# Substitutions in a minibinder against GreA

The target is transcription elongation factor GreA from Kallipyga.

Target sequence: MEQQKNIITRQGYEELKNKLNYLKTVERPKVTEKIKVARGFGDLSENAEYDAAKEEQSKLEGEIQEIESILERSEIFDKDPATSTGEITLGSEVVVLDKEFDEELTLTIKGVTEANPRSNIISLESPLGKALLGHREGETVLVEAPVGKIEYQILKVIS

Starting binder: QYSEEEREAYYYLLFAIPDPEEYRRRVENGEPVPFIESEEERKKFREINRKLLKKFKEKEKKQ

Every structure and binding outcome here is computed, not measured.

## F15->V

After F15->V, the predicted affinity for the target is higher. In the binder's first helix, F15 lies against target L105, L107, P117, I122 and L128, and its backbone hydrogen-bonds to target S126. Valine keeps only P117, I122 and L128, but binder Y11 gains a hydrogen bond to the target P117 backbone, and binder Y2 gains one to target E100. The smaller hydrophobic side chain may let the helix settle more comfortably. This mutant becomes the parent.

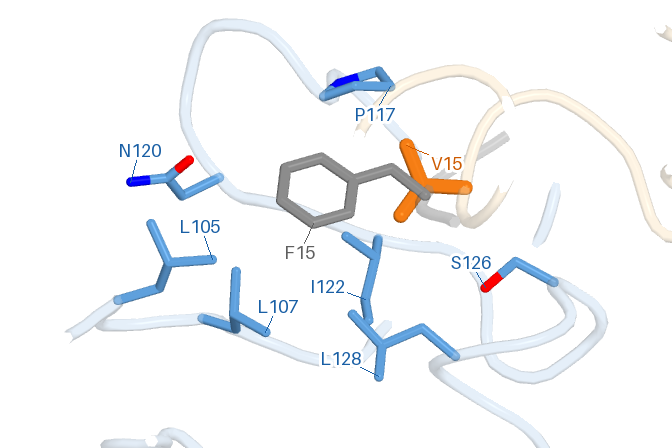
F15->V near target P117, I122 and L128, with the old side chain gray, the new one orange and target residues blue. In every panel, a dashed line is a polar contact in that particular model; the discussion ignores those that don't recur across predictions.

## L14->E + I17->L

Compared with the parent, the binder carrying L14->E + I17->L shows a predicted loss of affinity. Binder L14 rests against target I150 and Y152 and shares a backbone hydrogen bond with target L128. Glutamate instead engages target V147, while the new loop leucine reaches target P117. A charge probably suits this hydrophobic patch poorly, though either substitution could be responsible. The parent stays.

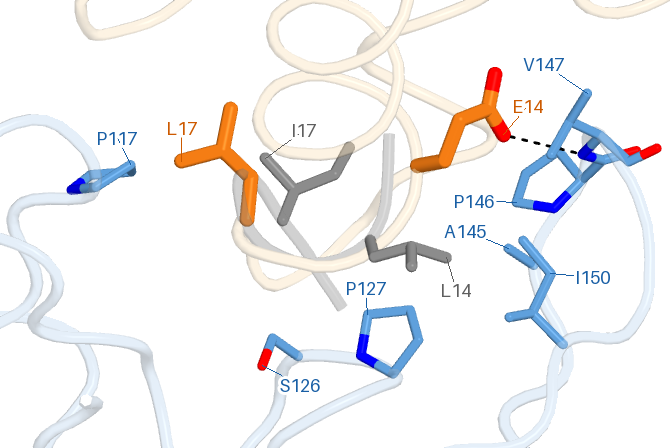
L14->E + I17->L, with target P117, V147 and I150.

## L53->R

The model predicts greatly impaired binding for L53->R. In the binder's third helix, leucine meets target V147, whereas arginine finds no lasting partner. Valine offers a charged group nothing to pair with, which may explain the preference for leucine.

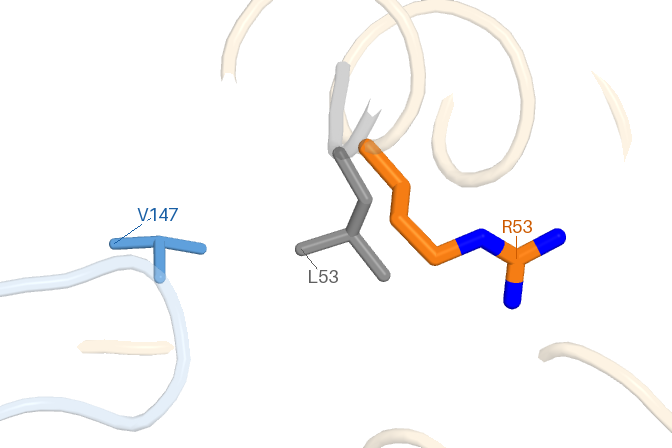
L53->R beside target V147.

## R7->M

Binding-wise, the R7->M mutant is predicted to be impaired. In the binder's first helix, R7 both leans on target F101 and forms a salt bridge with target E103. Methionine preserves the F101 contact but cannot pair with the carboxylate, suggesting that the charge matters. R7 is kept.

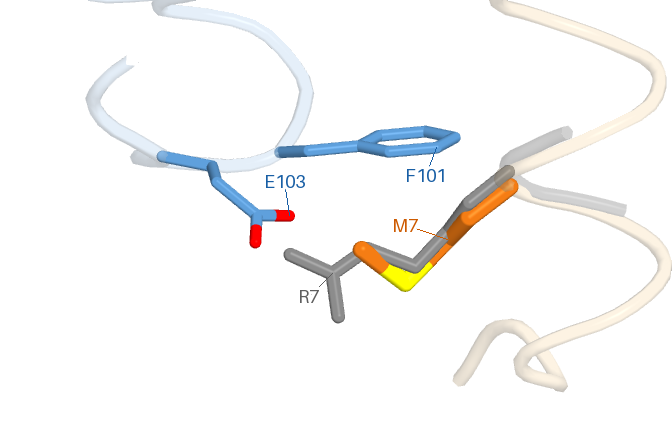
R7->M, with target F101 and E103.

## L14->M + L52->A

After L14->M + L52->A, the computed affinity is much lower. The mutant cannot be placed reliably on the target, so its contacts are unknown. In the parent, L14 touches target I150 and Y152, while third-helix L52 has no persistent target partner. Methionine may fit less well, or alanine may weaken the binder's own packing. Neither is kept.

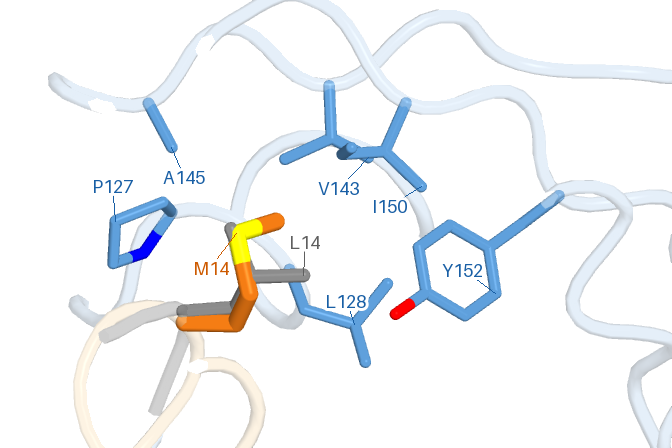
L14->M among target L128, I150 and Y152.

## I17->R + P18->R

Relative to the parent, the binder carrying I17->R + P18->R shows a large loss of predicted affinity. In the loop after the binder's first helix, I17 grazes target S126 and P127, and P18 sits against target E125. No trustworthy bound arrangement emerges for the mutant. Removing a rigid proline while adding adjacent positive charges could disturb the loop, and the parent stands.

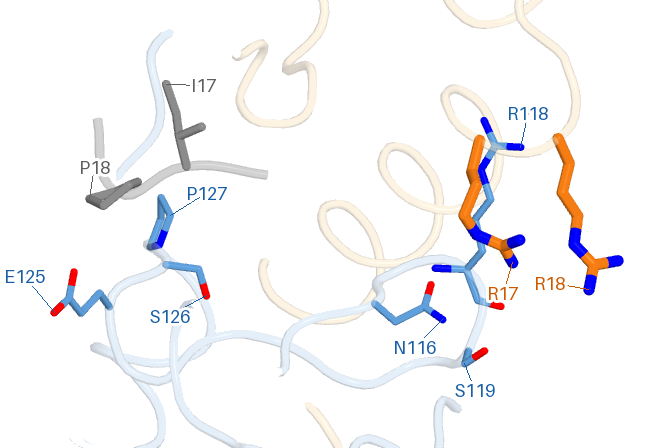
I17->R + P18->R laid onto the parent's pose, near target E125, S126 and P127.

## E6->A + R7->S

For E6->A + R7->S, the model gives severely impaired binding. Binder E6 only brushes target F101, but R7 lies against it and pairs with target E103. Serine is short and uncharged, so it probably fills neither of arginine's roles. The mutant's placement is uncertain, however, and the change at position 6 may also contribute. Both substitutions are dropped.

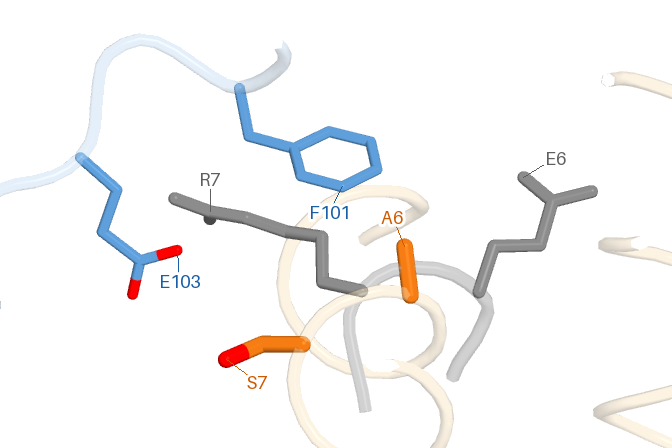
E6->A + R7->S, with target F101 and E103.

## F56->L

In binding terms, the F56->L mutant is predicted to be weaker. From the binder's third helix, F56 spans target E100 and V147. Leucine holds only V147, and binder Y2 also loses its packing against E100. The broader aromatic ring seems to cover this surface better, and it stays.

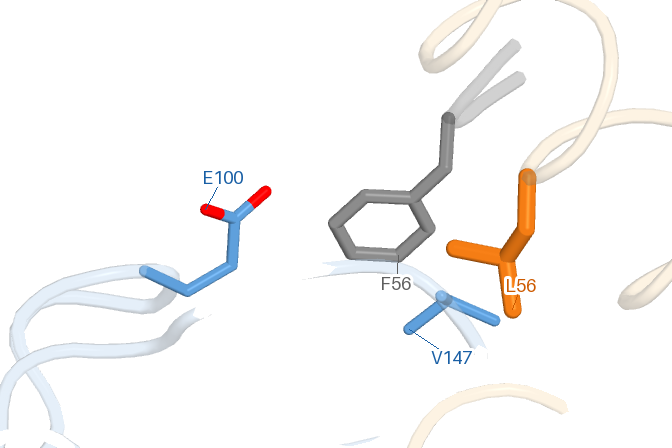
F56->L beside target E100 and V147.

## E6->T

After E6->T, the modelled affinity is far lower. The binder gives up only a glancing contact with target F101 and the packing of its Y2 against target E100, which hardly explains so large a drop. Threonine branches close to the backbone and is a poorer helix former than glutamate, so the cost may lie within the first helix. E6 is retained.

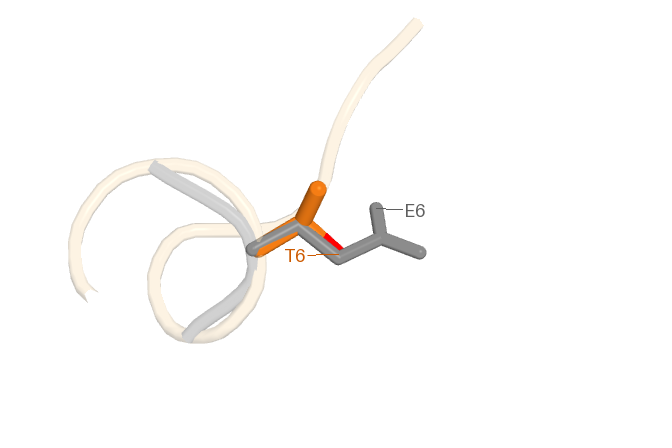
E6->T, with no target residue close enough to draw.

## Y11->R + F56->L

Against the parent, the binder carrying Y11->R + F56->L shows a steep predicted loss of affinity. Binder Y11 lies against target P117 and hydrogen-bonds to its backbone and to target N120. Arginine turns instead to target L105 and forms a salt bridge with target E103, while binder Y2 loses its hold on target E100. Leucine here keeps the contacts of F56. Since F56->L alone costs less, arginine probably adds to the damage despite its new salt bridge. Neither is carried forward.

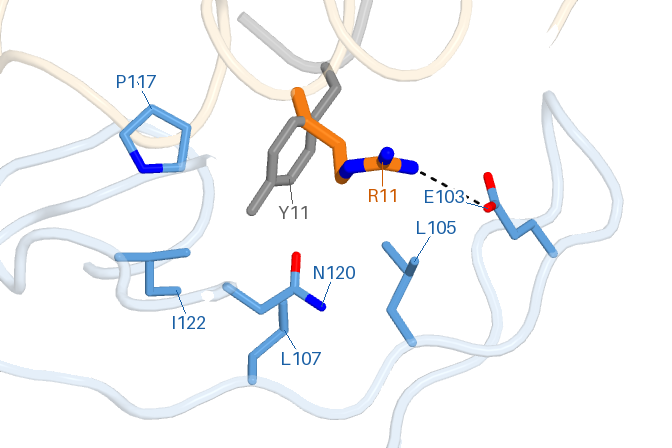
Y11->R among target E103, L105, P117 and N120.

## Y10->W + V15->F

The prediction for Y10->W + V15->F is greatly impaired binding. In the binder's first helix, Y10 hydrogen-bonds to target D98 and nestles against target F101 and I150. Tryptophan is larger and lacks the hydroxyl, while V15->F undoes the earlier gain. Both may crowd the interface, but there is no dependable pose to confirm it. The parent is unchanged.

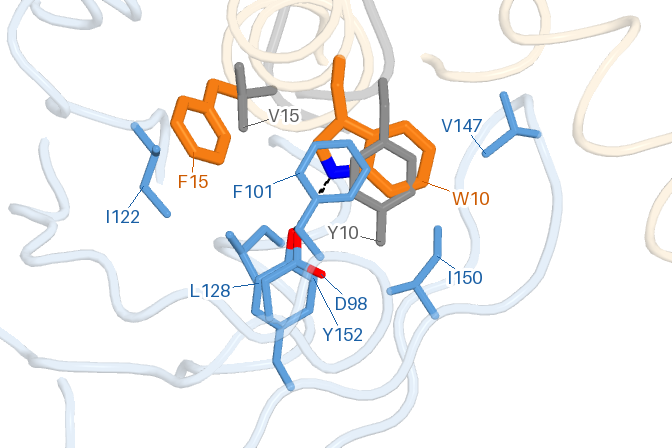
Y10->W + V15->F, with target D98, F101, I122 and L128.

## Y11->L

Binding-wise, the Y11->L mutant is expected to be much weaker. Leucine only skims target P117, N120 and L128, and its side chain cannot make tyrosine's hydrogen bonds. Binder L14 gains packing against L128, evidently too little to compensate. This single substitution suggests that position 11 depends on tyrosine's reach and hydroxyl, so Y11 stays.

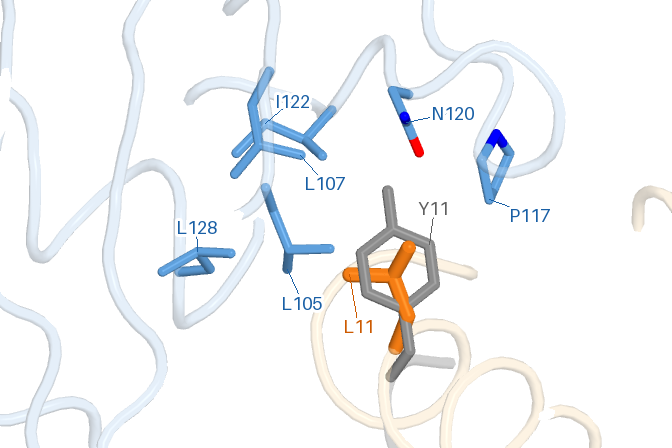
Y11->L near target P117, N120 and L128.

## Y10->I + E41->Q

After Y10->I + E41->Q, the predicted affinity is much lower. Isoleucine loses the hydrogen bond to target D98 and makes only faint contact with target V147 and I150. In the binder's third helix, neutral glutamine gives up the salt bridge between E41 and target R118. Either loss could matter, and both substitutions are discarded.

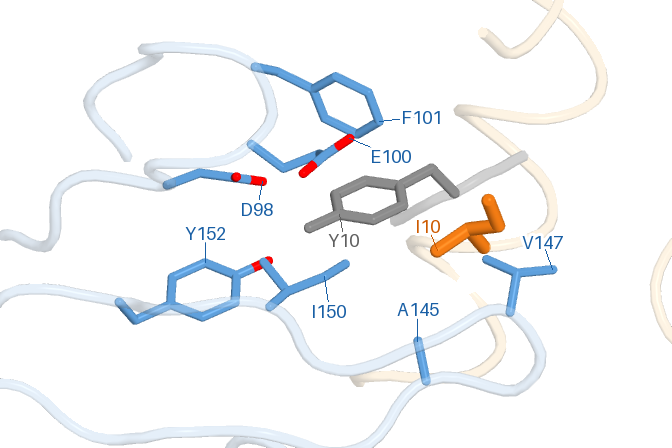
Y10->I, with target D98, F101, V147 and I150.

## Y10->W + E41->Y

Compared with the parent, the binder carrying Y10->W + E41->Y shows a large loss of computed affinity. Its position on the target is unresolved. The substitutions remove both the hydroxyl suited to target D98 and the charge that pairs with target R118. Keeping an aromatic ring at binder position 10 is apparently insufficient in this combination, and the parent remains.

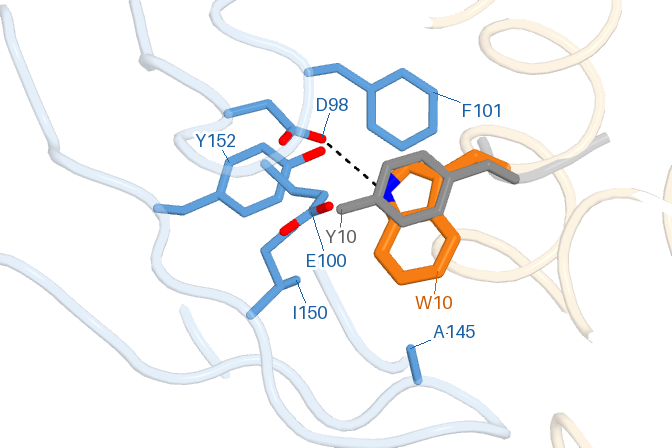
Y10->W near target D98, F101 and I150.

## Y10->T + Y11->R

The model returns severely impaired binding for Y10->T + Y11->R. The parent's neighboring tyrosines reach different target patches, one around D98 and F101, the other around P117 and N120. Replacing both plausibly removes much of the first helix's grip, although the modelled complex is too uncertain to show new contacts. Both tyrosines stay.

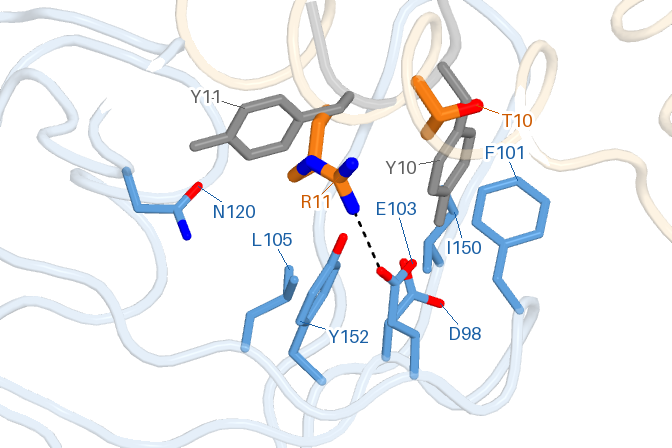
Y10->T + Y11->R, with target D98, F101, E103 and N120.

## L14->R + K59->Y

As for binding, the L14->R + K59->Y mutant is predicted to be far weaker. Arginine brings a charge to the position facing target I150 and Y152, while tyrosine removes the third-helix charge that pairs with target E100. Both look unfavorable, but their effects cannot be separated, and no reliable pose is found. Neither is adopted.

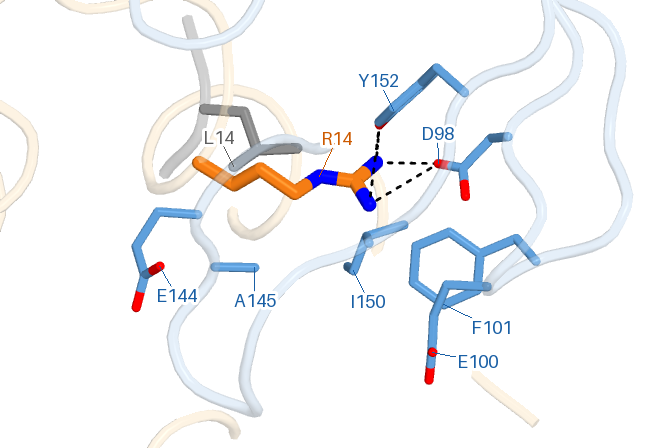
L14->R near target A145, I150 and Y152.

## K59->M

After K59->M, the predicted affinity is sharply lower. Methionine resembles lysine in length but lacks its charge, and the salt bridge to target E100 disappears with nothing in its place. Binder P18 also loses contact with target E125. The result points to a need for positive charge here, and K59 is kept.

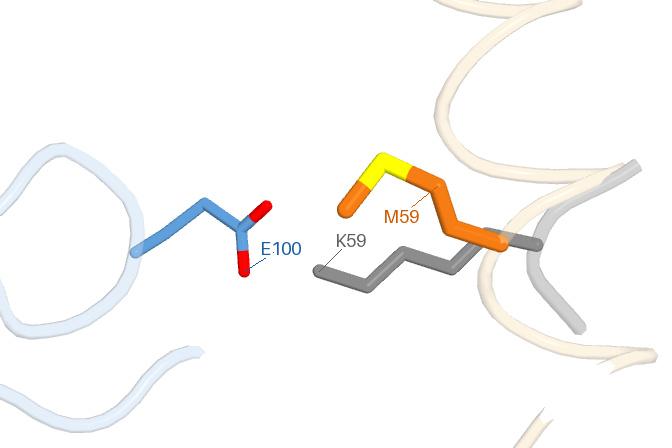
K59->M beside target E100.

## I17->V

Relative to the parent, the binder carrying I17->V shows a predicted loss of affinity. Both side chains merely graze target S126 and P127, and elsewhere binder Y2 loses its packing against target E100. These contacts offer no clear explanation. The substitution is dropped.

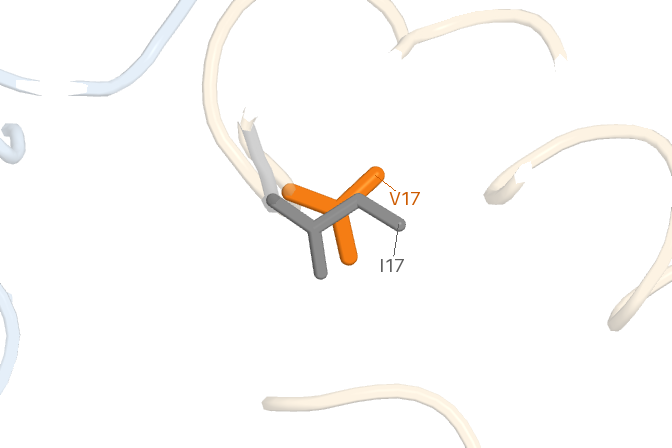
I17->V, with no target residue near enough to be shown.

## Y2->F + I17->S

For Y2->F + I17->S, the model predicts improved binding. Near the binder's N-terminus, phenylalanine keeps target F101 but loses tyrosine's hydrogen bond and packing with target E100. Serine, like isoleucine, only brushes target S126 and P127. Binder Y10 gains contact with target E100 and V147, while binder Y11 loses its hydrogen bond to the target P117 backbone. The gain may reflect a better-seated Y10 or a loop that favors a small polar residue, but neither substitution can be credited alone. Both are kept.

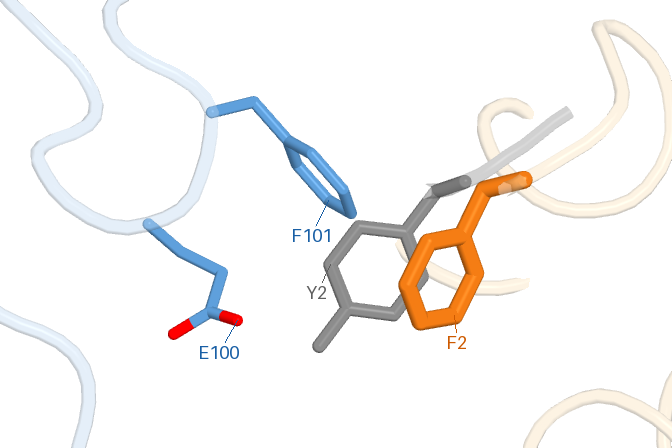
Y2->F, with target E100 and F101.

## Y2->F + F15->V + I17->S

The best design overall carries these three substitutions, and its predicted binding is far better than that of the starting binder.

Final binder: QFSEEEREAYYYLLVASPDPEEYRRRVENGEPVPFIESEEERKKFREINRKLLKKFKEKEKKQ

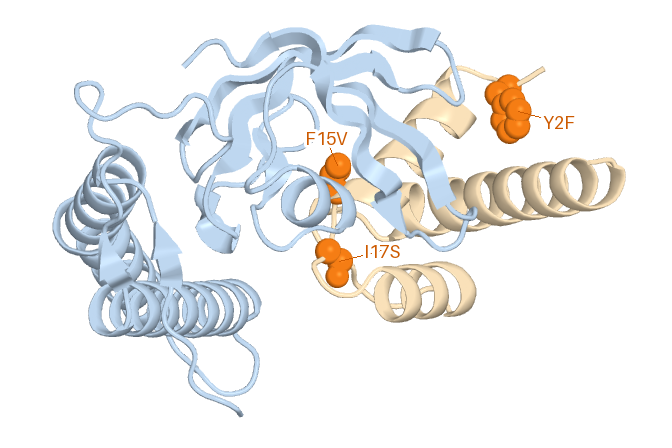
The whole final complex, with the target pale blue, the binder pale orange and side chains that differ from the start as orange spheres.

## What GreA wants from a binder

The predictions favor a first helix that combines close hydrophobic fit with specific hydrogen bonds. Tyrosine is preferred at binder position 10, against target D98, F101 and I150, and at position 11, against target P117 and N120. Leucine suits position 14, beside target Y152, and compact valine does better than phenylalanine at position 15, against target P117, I122 and L128. In the third helix, the model prefers hydrophobic L53 near target P146 and V147, and aromatic F56 across target E100 and V147.

Around this core, the predictions favor complementary charges: binder R7 with target E103, binder K59 with target E100 and, less certainly, binder E41 with target R118. Binder F2 and S17 are favored as a pair. The evidence for positions 10, 14 and 41 also comes only from combined substitutions.

The predictions argue against putting charges on hydrophobic contacts, neutralizing salt bridges or replacing the central tyrosines. They also caution against assuming that a residue with little target contact is free to change, since both E6->T and I17->V lower the predicted affinity.